The target, a Sel1 repeat family protein: MDELKEAIAQLLEKEEIHDALPMMKQAANWGDLESQKQLIDIFLHGKYGIVFDPKNGFAYARLAAMNGDAQAMYEFARLNKEGIGCAKNMEQAFYFMNKAATARYPFAYDELAVMYLMGQGCQKDIEQAGFWNLKALEQLGHTPEIDKHARMIKKALEKA

The starting design, an 83-residue minibinder: MERALRDFERALRLADSEAFRRFFRTGRSTREVFRILRAVYGPDPEERRRLLRRYAGDPEMSRIIAEMRDYVDRLRAAGDPAF

Computed backbone of the complex, before any changes:
Amino acid sequence: MDELKEAIAQLLEKEEIHDALPMMKQAANWGDLESQKQLIDIFLHGKYGIVFDPKNGFAYARLAAMNGDAQAMYEFARLNKEGIGCAKNMEQAFYFMNKAATARYPFAYDELAVMYLMGQGCQKDIEQAGFWNLKALEQLGHTPEIDKHARMIKKALEKA
Amino acid sequence: MERALRDFERALRLADSEAFRRFFRTGRSTREVFRILRAVYGPDPEERRRLLRRYAGDPEMSRIIAEMRDYVDRLRAAGDPAF
């Protein structure tokens, strides 16, 4: 593993991504979190100019999420929610969004709030929606999306 | 749910205060968070005294509670409709 990762690092330093990619896949498939996260960036976010590959992106996001990486849990939740590299799976999306938020990944907070508000992959729970929206506000401050969701939560509470 | 709406509106108004941000970072359960907030912004002085007695052995929480209360008092003096 260490020799493999050193070889990958040298190839990436030389900008030889196409030679590095098979070795990165090997390290990632053997459980290396760093390689798993790099492949997420490569296949889903265009790192090194590699063409968008949603099936590979999904596979490596899953491995990194199962490895306990909070950002990967968030990304994997979104892939399931949007059906990127997979059929849409709201239950999986909720499960991993909740894990990301519990692991204190702040961008998961308000998305989890919306999932509770709308019952996406879970039973509706407007009080939980409010809690996670407030946690997002505390950590990230006011944004148009956080404030909009707060107004939606207020409306839902008014109708309850 | 009228209580839940009032709790959420008050929490939103408190969210800009430093004391509230410190309170949220203490990591308390949702139920305890709202119990404390209701005692902080409620009109019942005995409920507040019970809360302060409960946290008398925790100087950080005592200070946070006092600062949130002070912030609520300023909002009330300014005529804030949530309080």

The site is a mostly helical surface near the target's C-terminus, where nonpolar F131, L134, A150 and L157 lie among charged K135, E138, K154 and E158. The binder faces it with three helices. Every structure and effect on binding described here comes from computation, not experiment.

Binder F8, in helix 1, lies against target G130, L134, A150, I153, K154 and L157. Would F8Y be a step backward?

Result: No, in the predictions it is more like standing still. Tyrosine gains a hydrogen bond to target N133 but loses contact with A150, changes that may offset each other. The starting design remains the parent, on which the next mutant is built.

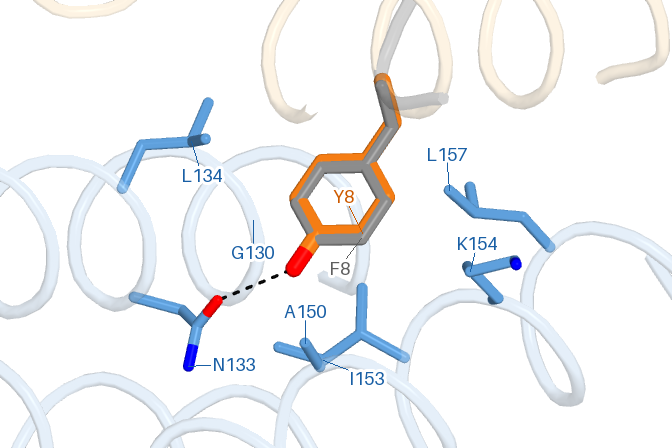
F8Y, with the old side chain gray, the new one orange and target residues, including N133, L134 and A150, blue. These views use one predicted model apiece and draw its polar contacts as dashes; the text counts only contacts that most of the models share.

Binder M1, in the opening loop, touches target A160, while F8 sits among L134, I153 and L157. Does M1F with F8N reduce predicted affinity?

Result: Yes, it does, and the parent stays. No reliable bound arrangement emerges. Losing the ring at position 8 is a plausible cause, but the two mutations' effects cannot be separated.

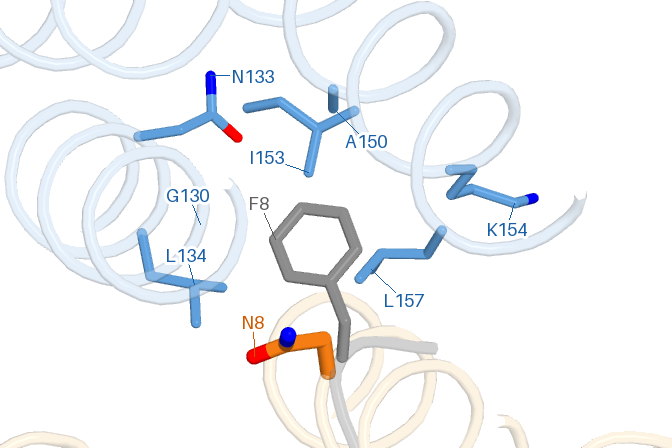
F8N, overlaid on the parent's pose, near target L134, I153 and L157.

Binder F24, in helix 2, rests on target F131, L134 and K135. What would you expect from F24E?

Result: Expect weaker binding, likely. The mutant cannot be placed on the target with confidence and is dropped. A charged carboxylate is probably a poor partner for target F131 and L134.

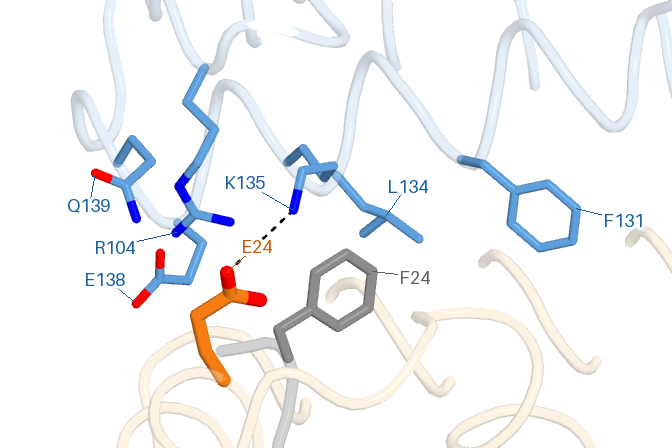
F24E beside target F131, L134, K135 and E138.

Would F24M, replacing that same ring against target F131, L134 and K135, hurt the binder's modelled grip?

Result: No, it is predicted to improve it, and this mutant becomes the parent. M24 keeps those neighbours, reaches target E138 and makes a backbone hydrogen bond to K135, while binder F20 now meets target L134. A flexible nonpolar chain may let helix 2 settle more snugly.

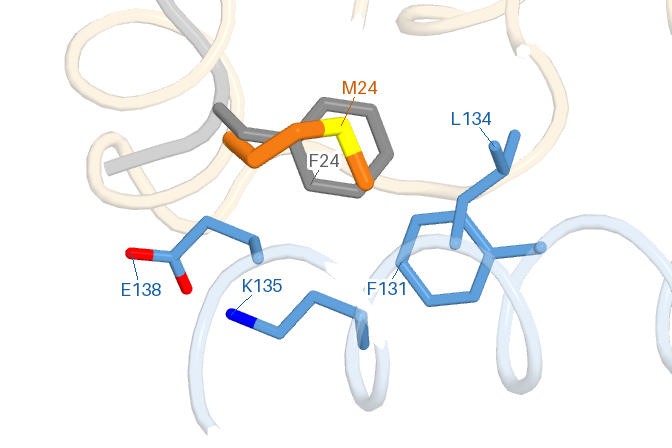
F24M with target F131, L134, K135 and E138.

Binder F8 spans the target surface from G130 and L134 to I153 and L157. Would F8S disrupt binding?

Result: Yes, predicted binding is severely disrupted, so the parent is kept. The modelling finds no convincing complex. Small, polar serine probably leaves empty the space that the ring fills.

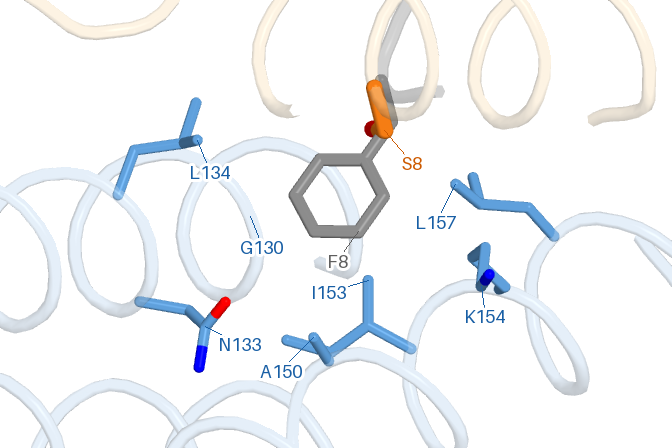
F8S, overlaid on the parent's pose, among target G130, L134, I153 and L157.

Binder L12, in helix 1, contacts target L134 and A150. A basic question: what does L12F do to affinity?

Result: It reduces predicted affinity, and leucine stays. The mutant's placement is uncertain, so contacts offer no explanation. Phenylalanine's rigid, wholly nonpolar ring may suit these surroundings less well.

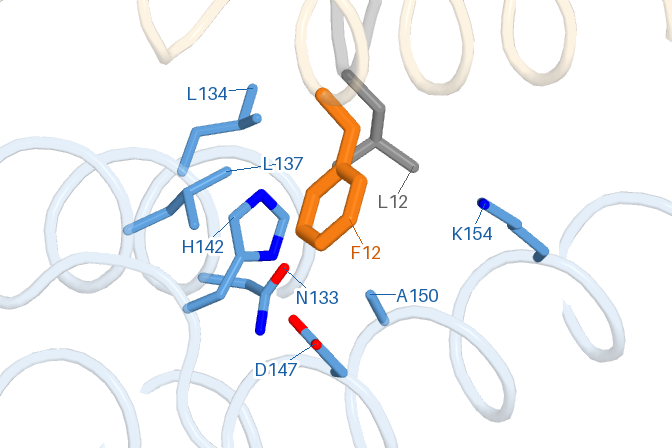
L12F near target L134, L137, H142 and A150.

Binder R21, in helix 2, leans on target E138. Would R21A set this binder back?

Result: No, predicted binding stays about level, and the parent is unchanged. Alanine still touches target E138, suggesting that arginine's length and charge add little here.

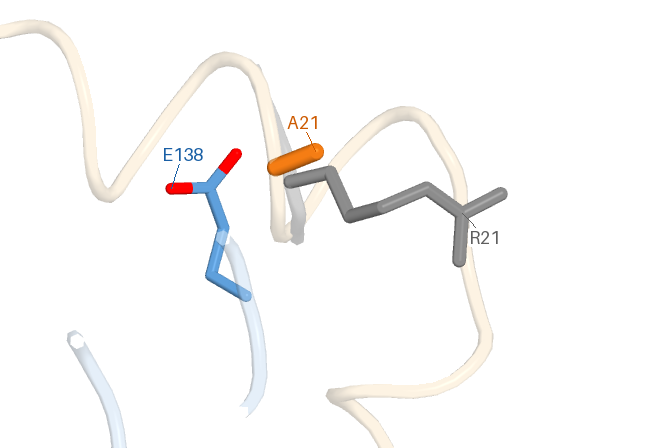
R21A next to target E138.

Binder F20, also in helix 2, lies against target L134. Does F20S lower the binder's affinity?

Result: Yes, computed affinity falls, and F20 is retained. No dependable pose is found. Serine presumably cannot cover the target's leucine as a large nonpolar side chain can.

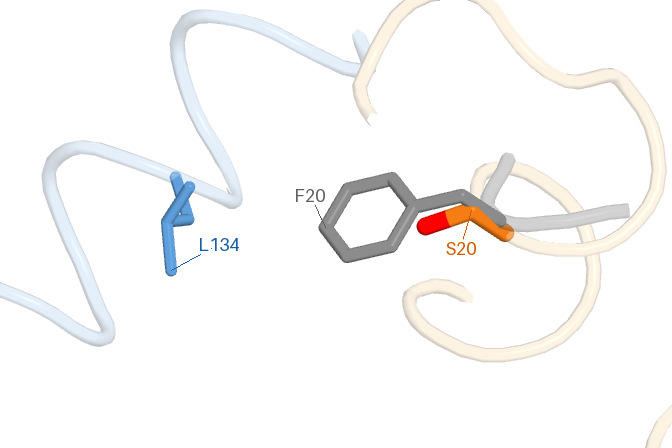
F20S beside target L134.

Binder D16, in helix 1, only grazes target H142. What would you expect if D16H were applied?

Result: Expect weaker binding, probably, so the parent stands. The mutant has no well-defined position on the target. So faint an original contact does not explain the loss, though aspartate may partner the target's histidine better than another histidine does.

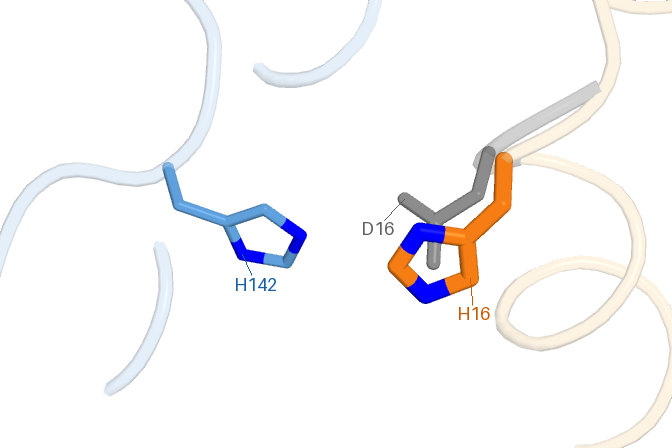
D16H next to target H142.

Binder F20 touches target L134, and binder V33, in helix 3, touches target F131. Would F20I with V33M loosen the binder's hold?

Result: Yes, predicted binding weakens greatly, and neither mutation is kept. The complex cannot be modelled with confidence. Reshaping two nonpolar contacts may spoil the fit, but neither change can be blamed alone.

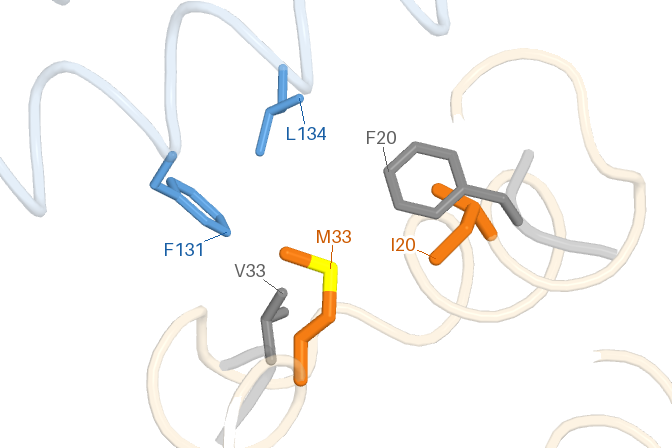
F20I and V33M with target F131 and L134.

Binder L5, in helix 1, meets target K154, L157 and E158, one turn from where F8 lies between target L134 and L157. Would L5A with F8Y disrupt binding?

Result: No, it greatly enhances predicted binding, giving a new parent. A5 keeps target L157 and E158 but releases K154, which now forms a salt bridge with binder E9. Y8 retains the ring's contacts and hydrogen-bonds to target N133, while binder L12 loses target L134. The smaller alanine may let helix 1 seat better. F8Y alone changed little in an earlier parent, but L5A is not tested alone, so the credit belongs to the pair.

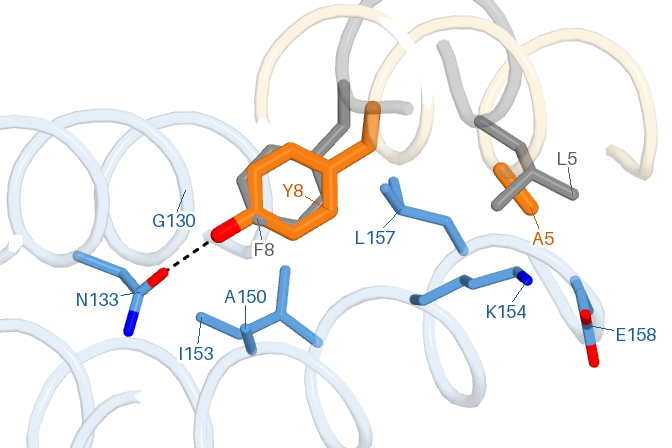
L5A and F8Y among target N133, K154, L157 and E158.

Binder F34, in helix 3, presses against target E127, F131 and L134. Put simply, what does F34R do to affinity?

Result: It sharply reduces predicted affinity and is dropped. Arginine forms a salt bridge with target E127 but gives up the packing against F131 and L134. The charge pair apparently cannot replace that nonpolar contact.

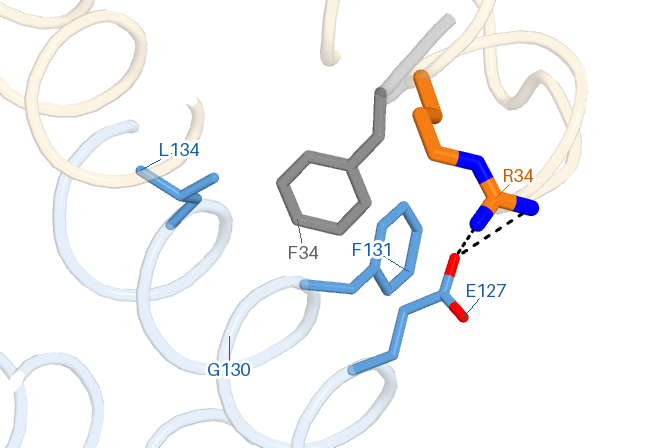
F34R beside target E127, G130, F131 and L134.

Binder E2, in the opening loop, makes no lasting contact with the target. Would E2S be a step backward?

Result: No, it is a predicted step forward, and the mutant becomes the parent. S2 hydrogen-bonds to the backbone of target L157, which may anchor the loop. Removing a negative charge in the vicinity of target E158 could also help.

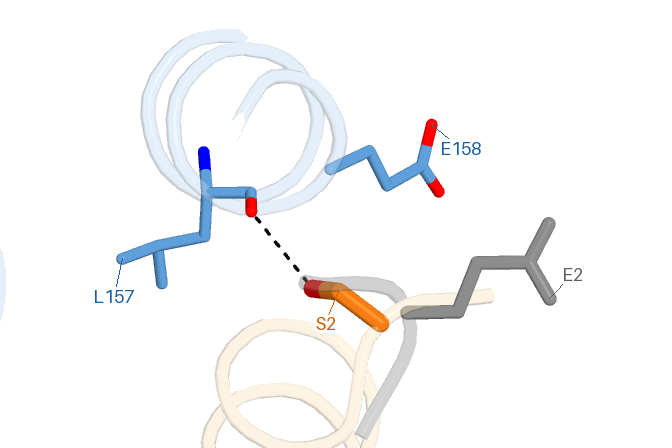
E2S near target L157 and E158.

Binder Y41, in helix 3, has no consistent partner on the target. Does Y41A reduce affinity?

Result: No, it raises predicted affinity and is carried forward. A41 has no regular partner either, but binder A15 now touches target L137. The effect may be indirect, through a shift of the binder's helices, though the contacts do not establish this.

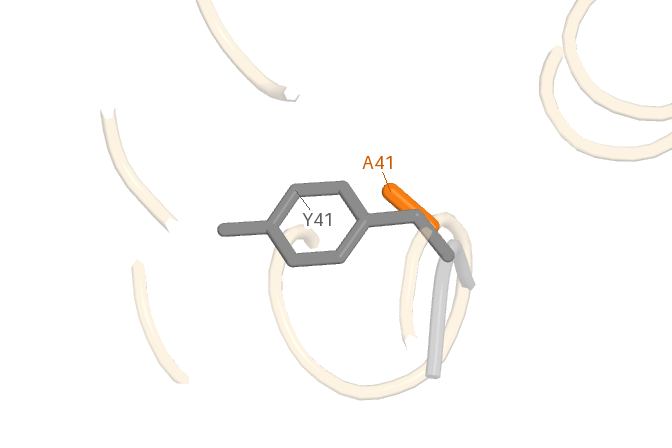
Y41A, with no target residue close enough to be drawn.

Binder A5 sits against target L157 and E158. What would you expect from A5I?

Result: Expect weaker binding, most likely, so alanine stays. Isoleucine keeps both neighbours, and binder L12 gains target K154. However, binder M1 loses target E158, and both S2's hydrogen bond and A4's contact with target L157 disappear. The added bulk probably pushes the binder's N-terminus away.

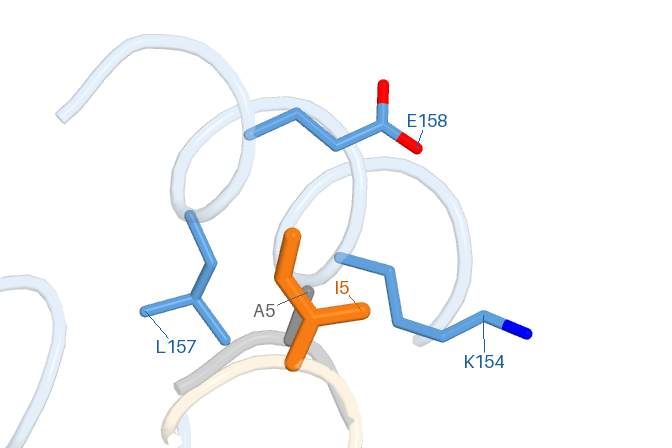
A5I with target K154, L157 and E158.

Binder L12 now touches only target A150. Would L12Y hurt the binder's grip?

Result: No, predicted binding holds about steady, and the parent is retained. Tyrosine contacts target L137, H142 and A150 and hydrogen-bonds to D147. Binder M1 gains target K154, while binder A11 loses target L134. The hydroxyl may explain why this ring is tolerated where phenylalanine was not, although the parents differ.

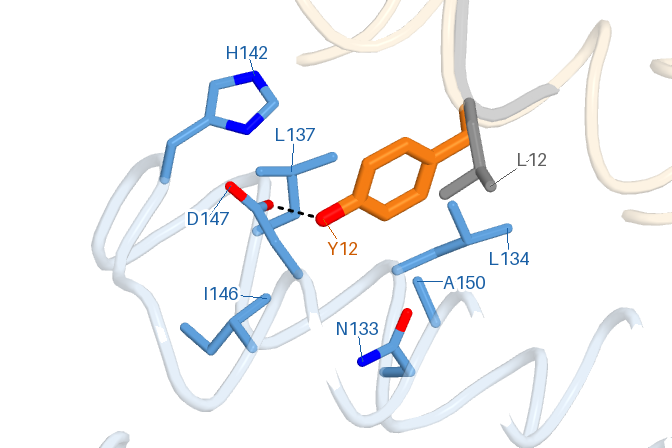
L12Y among target L137, H142, D147 and A150.

The best design overall carries E2S, L5A, F8Y, F24M and Y41A, and is predicted to bind far better than the start: MSRAARDYERALRLADSEAFRRFMRTGRSTREVFRILRAVAGPDPEERRRLLRRYAGDPEMSRIIAEMRDYVDRLRAAGDPAF

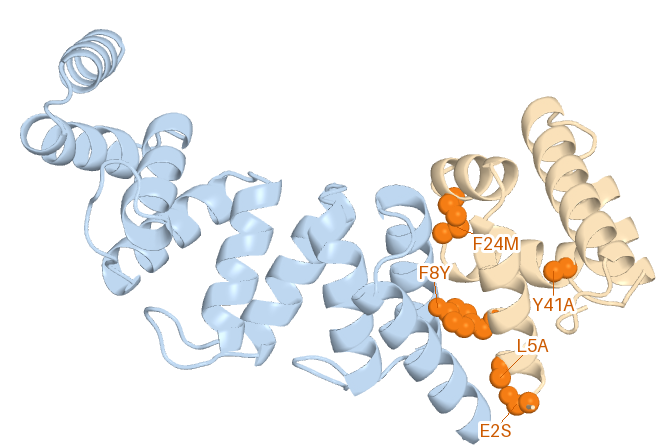
The final complex, with the target pale blue, the binder pale orange and side chains that differ from the start as orange spheres.

Against this target, the predictions favor nonpolar cover over F131, L134 and L157. On the binder, that means aromatic rings at positions 8, 20 and 34 and flexible methionine at 24. Polar links surround this core in the confidently modelled final interface: binder S2 to the target's L157 backbone, Y8 to target N133, E9 to target K154, D16 to target H142, R25 to target E138 and T30 to target Q128.

The predictions also favor small side chains at binder positions 2, 5 and 41, while position 21 tolerates alanine and 12 accepts leucine or tyrosine. They argue against small polar residues at 8 or 20, glutamate at 24, arginine at 34, histidine at 16, phenylalanine at 12 and extra bulk at 5.